# A minibinder at a strand edge of PncC

The starting design was a 63-residue minibinder modelled against the nicotinamide-nucleotide amidohydrolase PncC. Its fourth strand lay alongside a target strand, and its first helix sat next to the pairing.

Target sequence: MPEHPLARRVYELFTRRGHTLATAESCTGGLIGHLVTSVPGSSEYYIGGIIAYSNAVKRDVLGVPEELLRAVGAVSPECAEAMARGVRALLKTDYAVATTGIAGPGGGTPTKPVGLVYIACAGPEGTVVEEHRFRGDRWENIAQAAEAALHLLLRVAGE

Starting binder: DNIRPLTEEEVREVLRKKYRLYGQPLIKYEDIKSAAMVEIDGKKYVRLTLKSGTVYLWEESYI

The two are predicted to dock like this:
Amino acid sequence: MPEHPLARRVYELFTRRGHTLATAESCTGGLIGHLVTSVPGSSEYYIGGIIAYSNAVKRDVLGVPEELLRAVGAVSPECAEAMARGVRALLKTDYAVATTGIAGPGGGTPTKPVGLVYIACAGPEGTVVEEHRFRGDRWENIAQAAEAALHLLLRVAGE
Amino acid sequence: DNIRPLTEEEVREVLRKKYRLYGQPLIKYEDIKSAAMVEIDGKKYVRLTLKSGTVYLWEESYI
Repeated sequence: MPEHPLARRVYELFTRRGHTLATAESCTGGLIGHLVTSVPGSSEYYIGGIIAYSNAVKRDVLGVPEELLRAVGAVSPECAEAMARGVRALLKTDYAVATTGIAGPGGGTPTKPVGLVYIACAGPEGTVVEEHRFRGDRWENIAQAAEAALHLLLRVAGE
Repeated sequence: DNIRPLTEEEVREVLRKKYRLYGQPLIKYEDIKSAAMVEIDGKKYVRLTLKSGTVYLWEESYI
């Protein structure tokens, strides 16, 4: 598997700074972790990830509050924030990224359309959450979400 | 780096549109520490910094 250019940039930033990374992935299905590990030597900084594909995993492994999931659902900025903070605390890393959203082709609603994805990055100075609406097919949305997560990570961790 | 603070009316309108369009929880105006329109890499975002310290960046084209 060829290495991804954004993953190479993350590798260089994190190994240069001595920082660590964790991931919490829902709609991206593990793709962020796959891209990160495509760079030889990523074990120097990448601690691991949780594929939190069900609400049970979000709640029981990542500590996303049940009342949050009931009130606003898994596809929400609050859930993305809780997932990123949760995996950062669980794996004791400097930074964490999280994704939750609707890759499609189904699963959208009038208020939460297909392509809606929340991406969070938690770090020592706080958490940033981005809202995206990708307009591709399922695979394109997953790929775009994973790339957007790496871009957000580079912005937050790179300063 | 163009940063334009949003007025109270602008913030309340953004919150109403977000709730109506995407079913987001109602972030109350009083939860917000600061709000601005910012430009990052040629794209405009509404940046909401909450009193909790969390920052939301919502690309303007999706509001």

Binder V55 and L57 made backbone hydrogen bonds to target T127, V129 and E131. Binder T54 hydrogen-bonded to E81 on a target helix, while Y56 rested against target P77 and V129. From the binder's helix, K18 formed a salt bridge with target E131. Binder W58 also lay against E131, I40 against target R155, and Y62 against target R133.

All structures and changes in binding described here were computed, not measured. Each variant was built on the best design so far, called the reference, and compared with it. Residues numbered above 63 always belong to the target.

## The first helix and the loop after it

Q24N can be thought of as a predicted upgrade to binding. The binder's loop glutamine had no lasting contact, and the shorter asparagine only grazed target V72. Farther away, binder V55 settled against target V128, and Y62 exchanged its packing with R133 for a hydrogen bond to the T111 backbone. The benefit may therefore have come from a small reseating of the binder. Q24N was carried into the reference.

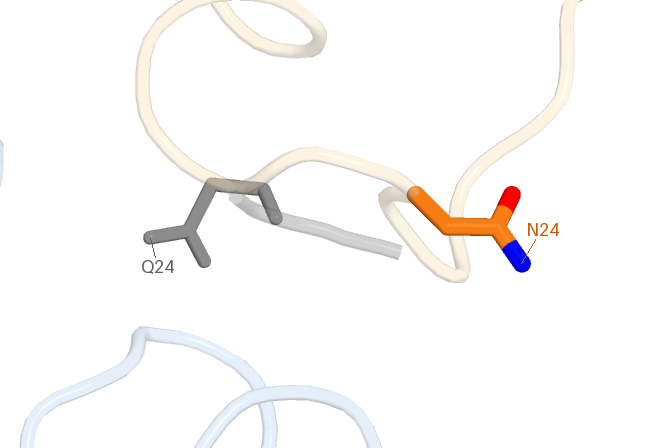
Q24N is overlaid on the new pose, with the old side chain gray and the new one orange; target residues, blue in these close-ups, are too distant to appear. Here and below, any dashes link polar atoms that lie close in one sampled model; the text follows the consensus of the predictions, so the two can differ.

In this binder, Y22R did not appreciably alter predicted binding. The helix tyrosine had leaned on target K112 and hydrogen-bonded to Y118, whereas arginine merely brushed S76 and E78. Binder Y62 also lost its bond to T111. The contacts did not explain why these losses cost so little, and the mutation was not adopted.

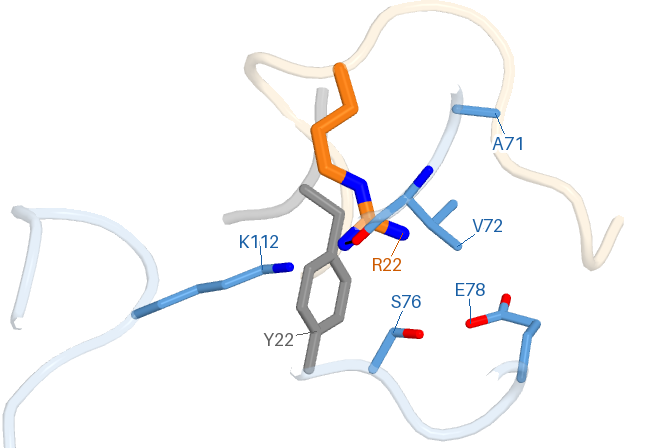
Y22R is overlaid on the new pose with target A71, V72, S76, E78 and K112.

## The paired strands and their neighbours

Under the T54V variant, interaction with the target was predicted to be disfavoured. In the reference, this strand threonine hydrogen-bonded to target E81 and R85 and lay against E81 and T127. Valine, similar in shape but lacking the hydroxyl, kept only the packing with E81. Burying a methyl group beside charged partners probably cost more than a renewed contact between binder I40 and target R155 returned. Threonine stayed.

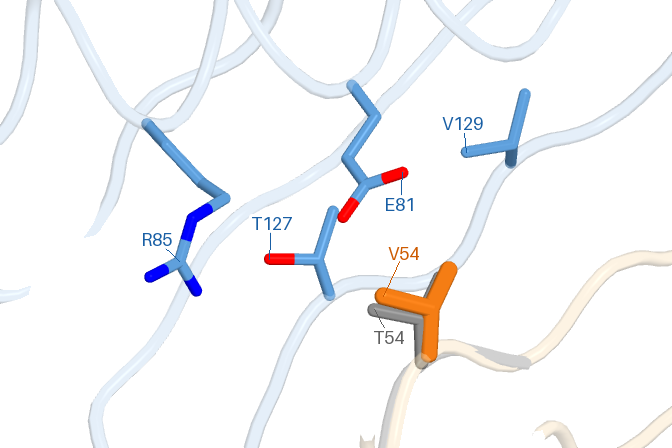
T54V is shown with target E81, R85, T127 and V129.

L57H amounted to a downgrade in modelled binding. Histidine preserved the strand's backbone bonds to target V129 and E131 but lost leucine's side-chain contact with E130. The flat, rigid ring apparently fitted that surface less well, so leucine was retained.

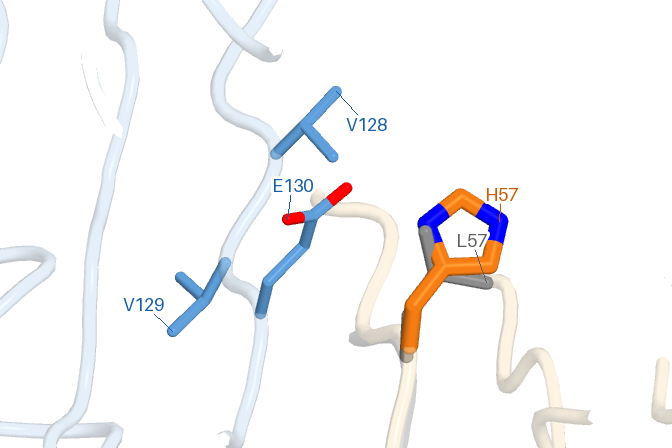
L57H is shown with target V128, V129 and E130.

The L21I mutation left computed binding about the same. Leucine, in the binder's helix, had made a hydrogen bond through its backbone to T111 in a target loop. Isoleucine only skimmed T111, while binder Y62 regained its packing with R133. These peripheral changes may have offset each other, and the reference stood.

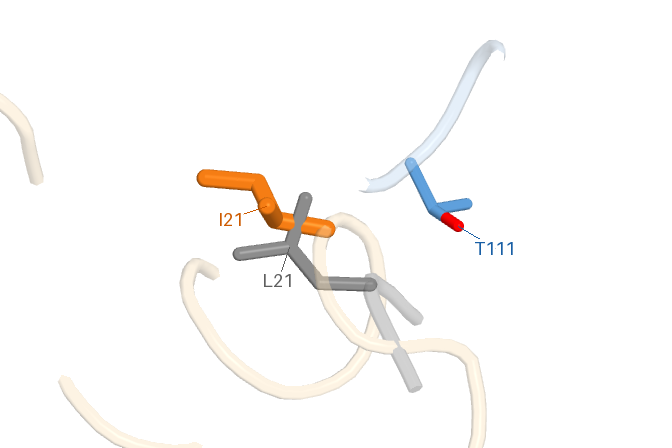
L21I is shown with target T111.

With Y45L and Y56S together, predicted binding was strongly disfavoured, and the binder could no longer be placed reliably. Y45, on the third strand, had scarcely reached target E131. Y56 had covered target P77 and V129 and hydrogen-bonded to E81, a span too great for serine. Losing that ring was a plausible cause, but Y45L might also have disturbed the binder's fold. Neither mutation was kept.

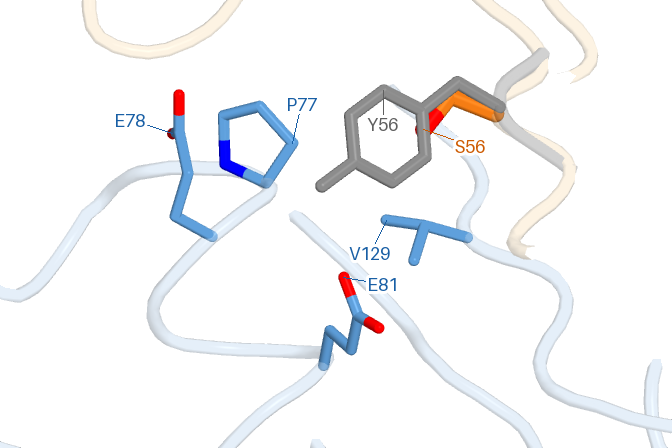
Y56S is shown with target P77, E78, E81 and V129.

T54S was best regarded as neutral for predicted binding. Serine gave up threonine's packing with target E81 and T127 but kept the hydrogen bonds to E81 and R85. Read alongside T54V, this suggested that the hydroxyl mattered more than the methyl group. The reference kept threonine.

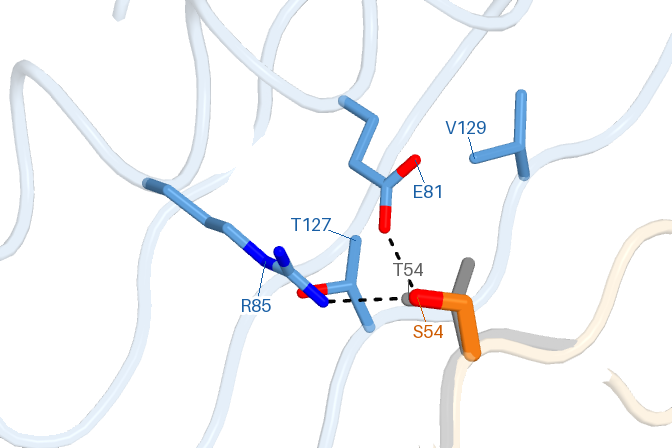
T54S is shown with target E81, R85, T127 and V129.

In this binder, K18R made little difference to expected binding. Arginine maintained the helix's salt bridge to target E131 and added a hydrogen bond to Y118. Either positive side chain seemed adequate, and with no clear gain from the added bond, lysine remained.

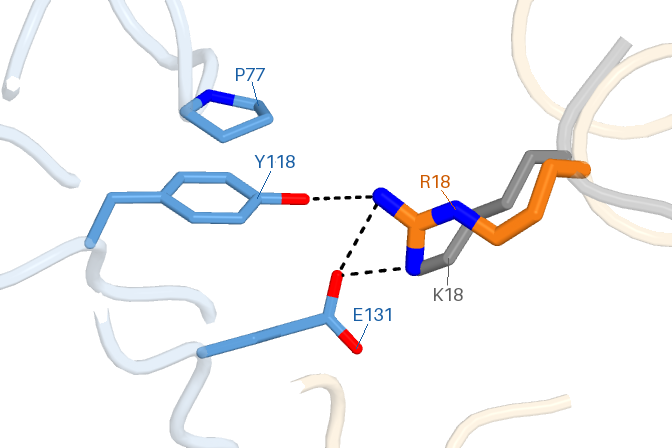
K18R is shown with target P77, Y118 and E131.

Under V55S, the modelled interaction was weakened. The backbone bonds to target T127 and V129 survived, but serine lost valine's contact with V128. A branched hydrophobic side chain both suits a strand and covers a neighbouring valine, and either property could account for the difference. The variant was set aside.

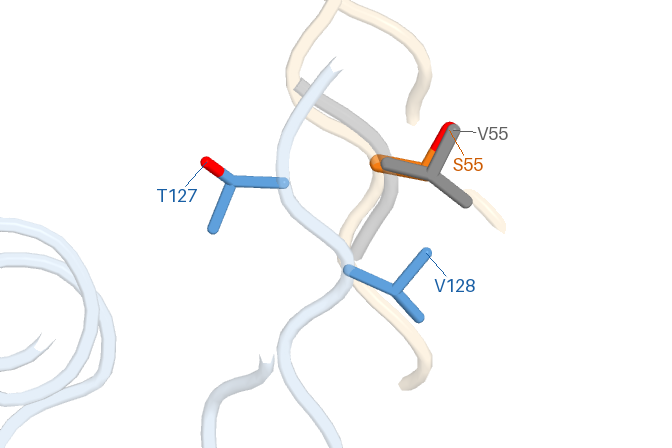
V55S is shown with target T127 and V128.

K18Q counted as a downgrade to predicted binding. Uncharged glutamine could not replace the salt bridge to target E131 and found no persistent partner. Binder V55 also slipped from target V128, and Y62 from T111 and P113. Since arginine had been tolerated, positive charge here probably helped seat the binder, and lysine was kept.

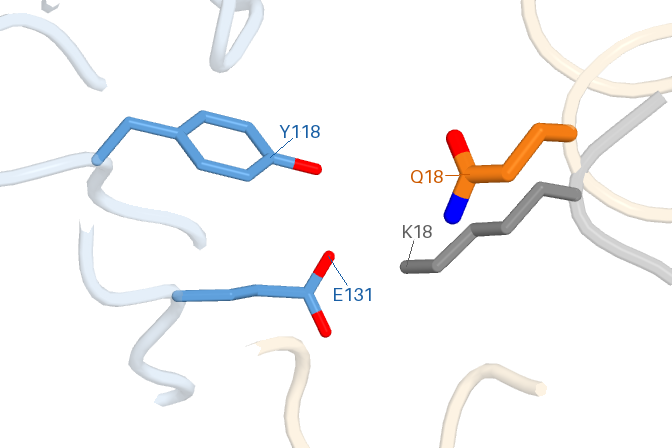
K18Q is shown with target Y118 and E131.

The T54K mutation sharply reduced predicted binding and left no dependable model of the complex. Lysine might seem a natural partner for target E81, but threonine had occupied a close space bordered also by R85 and T127. A long cation may have been too large there, or repelled by R85. It was not adopted.

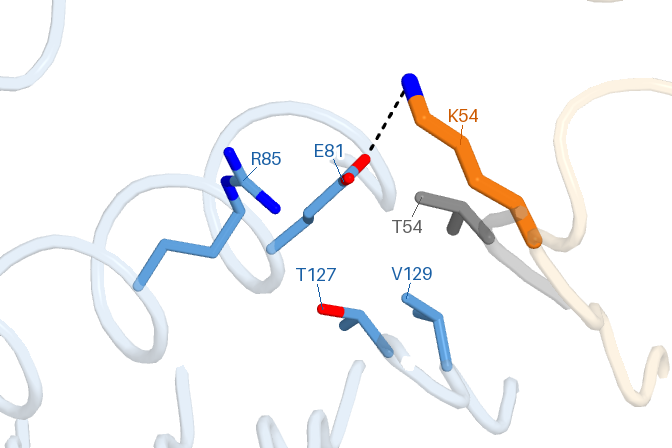
T54K is shown with target E81, R85, T127 and V129.

Under the combined V55I and L57N variant, computed binding was essentially unaffected. Both residues kept their backbone bonds, with isoleucine still against target V128 and asparagine against E130. Binder D41 gained a salt bridge to target R155, while Y62 let go of T111 and P113. Position 57 could thus accept a polar residue, at least in this pair, perhaps because asparagine preserved the contact that histidine had lost. The reference was unchanged.

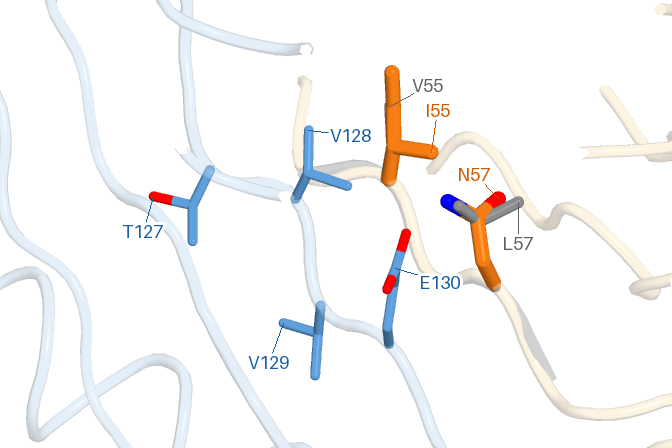
V55I and L57N are shown with target T127, V128, V129 and E130.

## The helix end and flanking loops

Y22R with P25F represented an upgrade in predicted binding. This time arginine traded tyrosine's contacts with target K112 and Y118 for a salt bridge to E131, packing with L116 and a hydrogen bond to the T111 backbone. Phenylalanine only glanced off V72 and E78, which proline had not reached, but the backbone of binder L26 now bonded to E78. Binder Y62 moved from T111, P113 and L116 to R133.

Because Y22R alone had been neutral, replacing proline may have reshaped the loop and let arginine reach E131. P25F was never tested alone, and both mutations entered the reference.

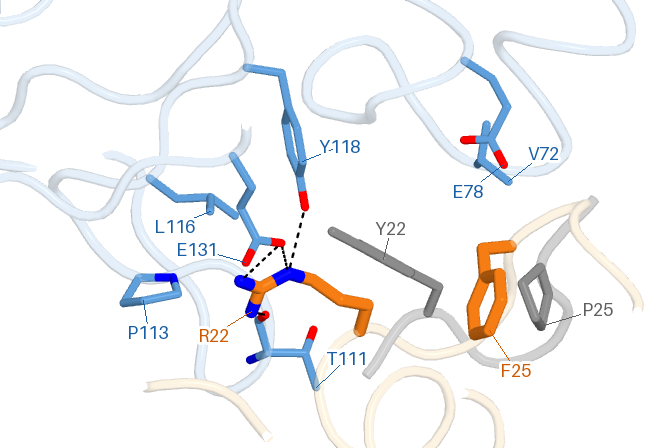
Y22R and P25F are shown with target V72, E78, T111, P113, L116, Y118 and E131.

In this binder, E59D greatly boosted modelled binding. Glutamate, just beyond the fourth strand, had hydrogen-bonded to the backbone of target R133. The shorter aspartate instead bonded through its own backbone to E131, possibly securing the end of the strand pairing. Binder K18 gained a bond to target Y118, and R22 came against P113. The improvement came even though Y62 left R133 and R22 approached that residue's positive charge. E59D was carried forward.

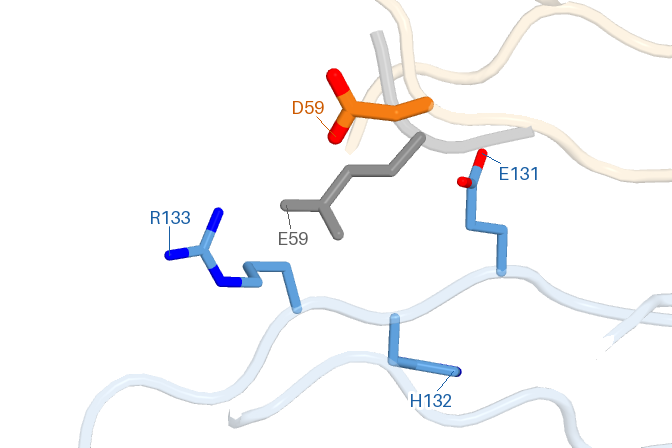
E59D is shown with target E131, H132 and R133.

Under R22Y with L26A, the predicted interaction was heavily disfavoured. Tyrosine lay against target L116 and E131 and removed the like-charge encounter with R133, but sacrificed the salt bridge and the P113 contact. Alanine in the loop kept leucine's backbone bond and contact with E78 but no longer reached V72. Binder N24 also lost a hydrogen bond to the backbone of target A71. Lost charge pairing and lost hydrophobic cover could both have contributed, and neither mutation was retained.

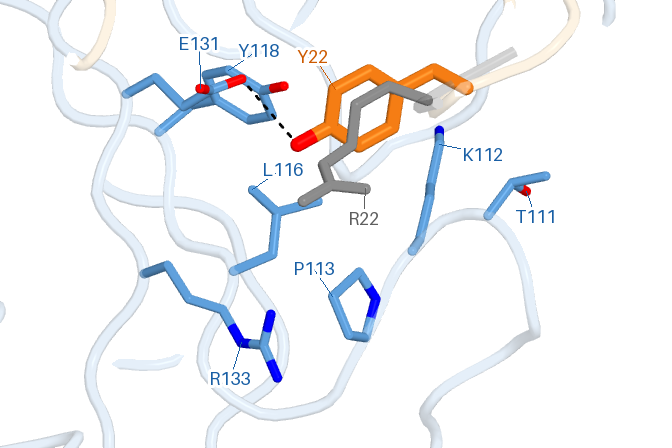
R22Y is shown with target T111, K112, P113, L116, Y118, E131 and R133.

## Around the central strand

I40H could be considered neutral for expected binding. On the binder's second strand, histidine rested against target R155 as isoleucine had. This outlying contact seemed to accept either an aliphatic chain or a polar ring, and isoleucine stayed.

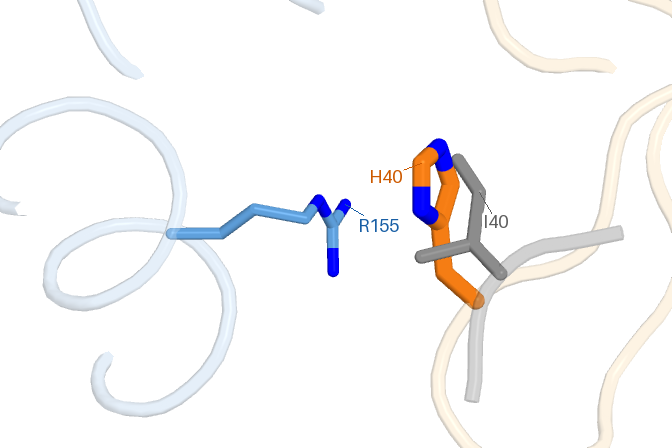
I40H is shown with target R155.

The Y56P mutation severely reduced computed binding, and no convincing placement of the binder emerged. It removed the ring that covered target P77 and V129 and the hydroxyl that could bond to E81. Proline also lacks a backbone NH and probably distorted the strand between the pairing residues V55 and L57. Tyrosine was kept.

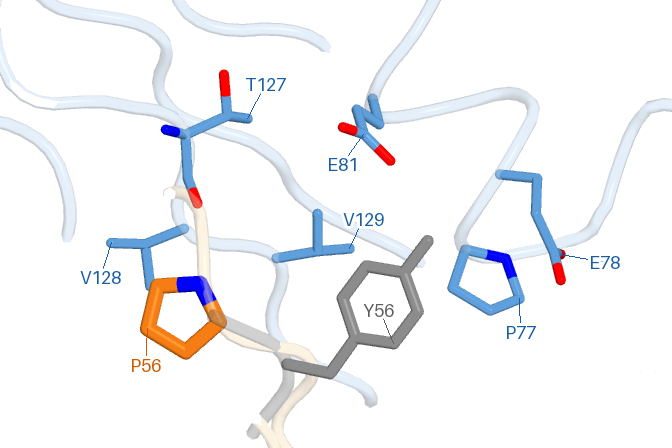
The Y56P variant is laid onto the earlier pose with target P77, E78, E81, T127, V128 and V129.

With G23T, interaction was predicted to be much less favourable. The loop glycine had only just reached target T111, and threonine made no stable contact. Binder K18 lost its bond to Y118, and R22 drew away from P113 and R133. Glycine can adopt backbone angles that threonine resists, so it may have permitted the turn that positioned the helix end. The variant was dropped.

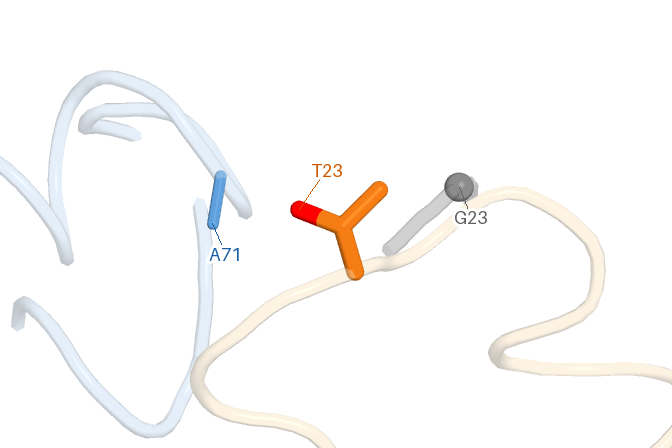
G23T is overlaid on the new pose with target A71.

L21N with Y62N proved a large downgrade in predicted binding. Asparagine at 21 skirted target P110 and T111 much as leucine had. Near the binder's C terminus, Y62 had lain against and hydrogen-bonded to target E131, whereas asparagine made only glancing contacts with E131, H132, R133 and R135. The K18 bond to Y118 and the R22 contact with P113 also disappeared. Losing the ring, weakening the helix, or both could have been responsible, and the reference stood.

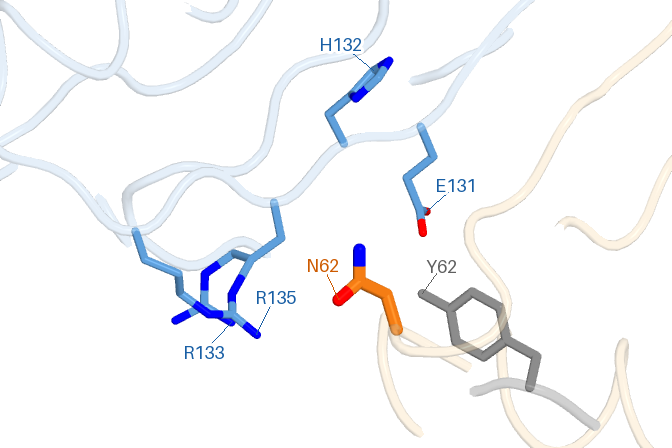
Y62N is overlaid on the new pose with target E131, H132, R133 and R135.

## What the PncC surface favours

The best design carried Y22R, Q24N, P25F and E59D. It was predicted to bind far better than the start, and its interface was modelled with confidence.

Final binder: DNIRPLTEEEVREVLRKKYRLRGNFLIKYEDIKSAAMVEIDGKKYVRLTLKSGTVYLWDESYI

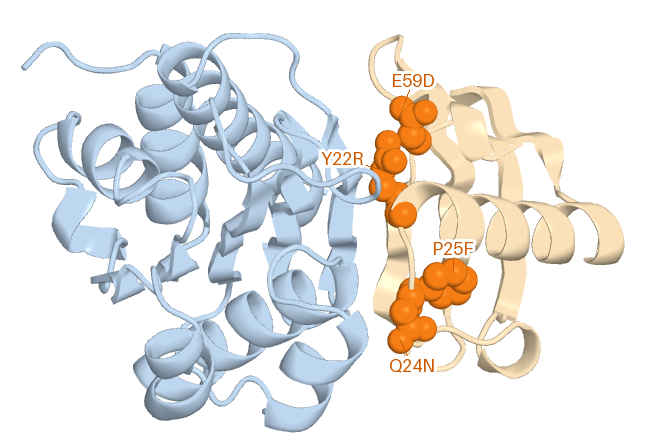
The final complex is shown with the target pale blue, the binder pale orange and the mutated side chains as orange spheres.

The predictions favoured a binder strand paired with target T127 through E131. On that strand, they favoured a small hydroxyl residue at 54 facing E81 and R85, a branched hydrophobe at 55 against V128, and tyrosine at 56 over P77 and V129. Position 57 suited a side chain able to lie against E130, and aspartate was much preferred to glutamate at 59.

Target E131 was the other focus, engaged by a positive residue at binder 18, by Y62, and by R22 in the company of F25. The favoured loop held G23, N24 and L26, although the evidence for L26 and Y62 came only from paired mutations. Position 40 appeared more permissive.

The predictions argued against valine or lysine at 54, serine at 55, proline at 56, histidine at 57, loss of the charge at 18, and threonine in place of glycine at 23.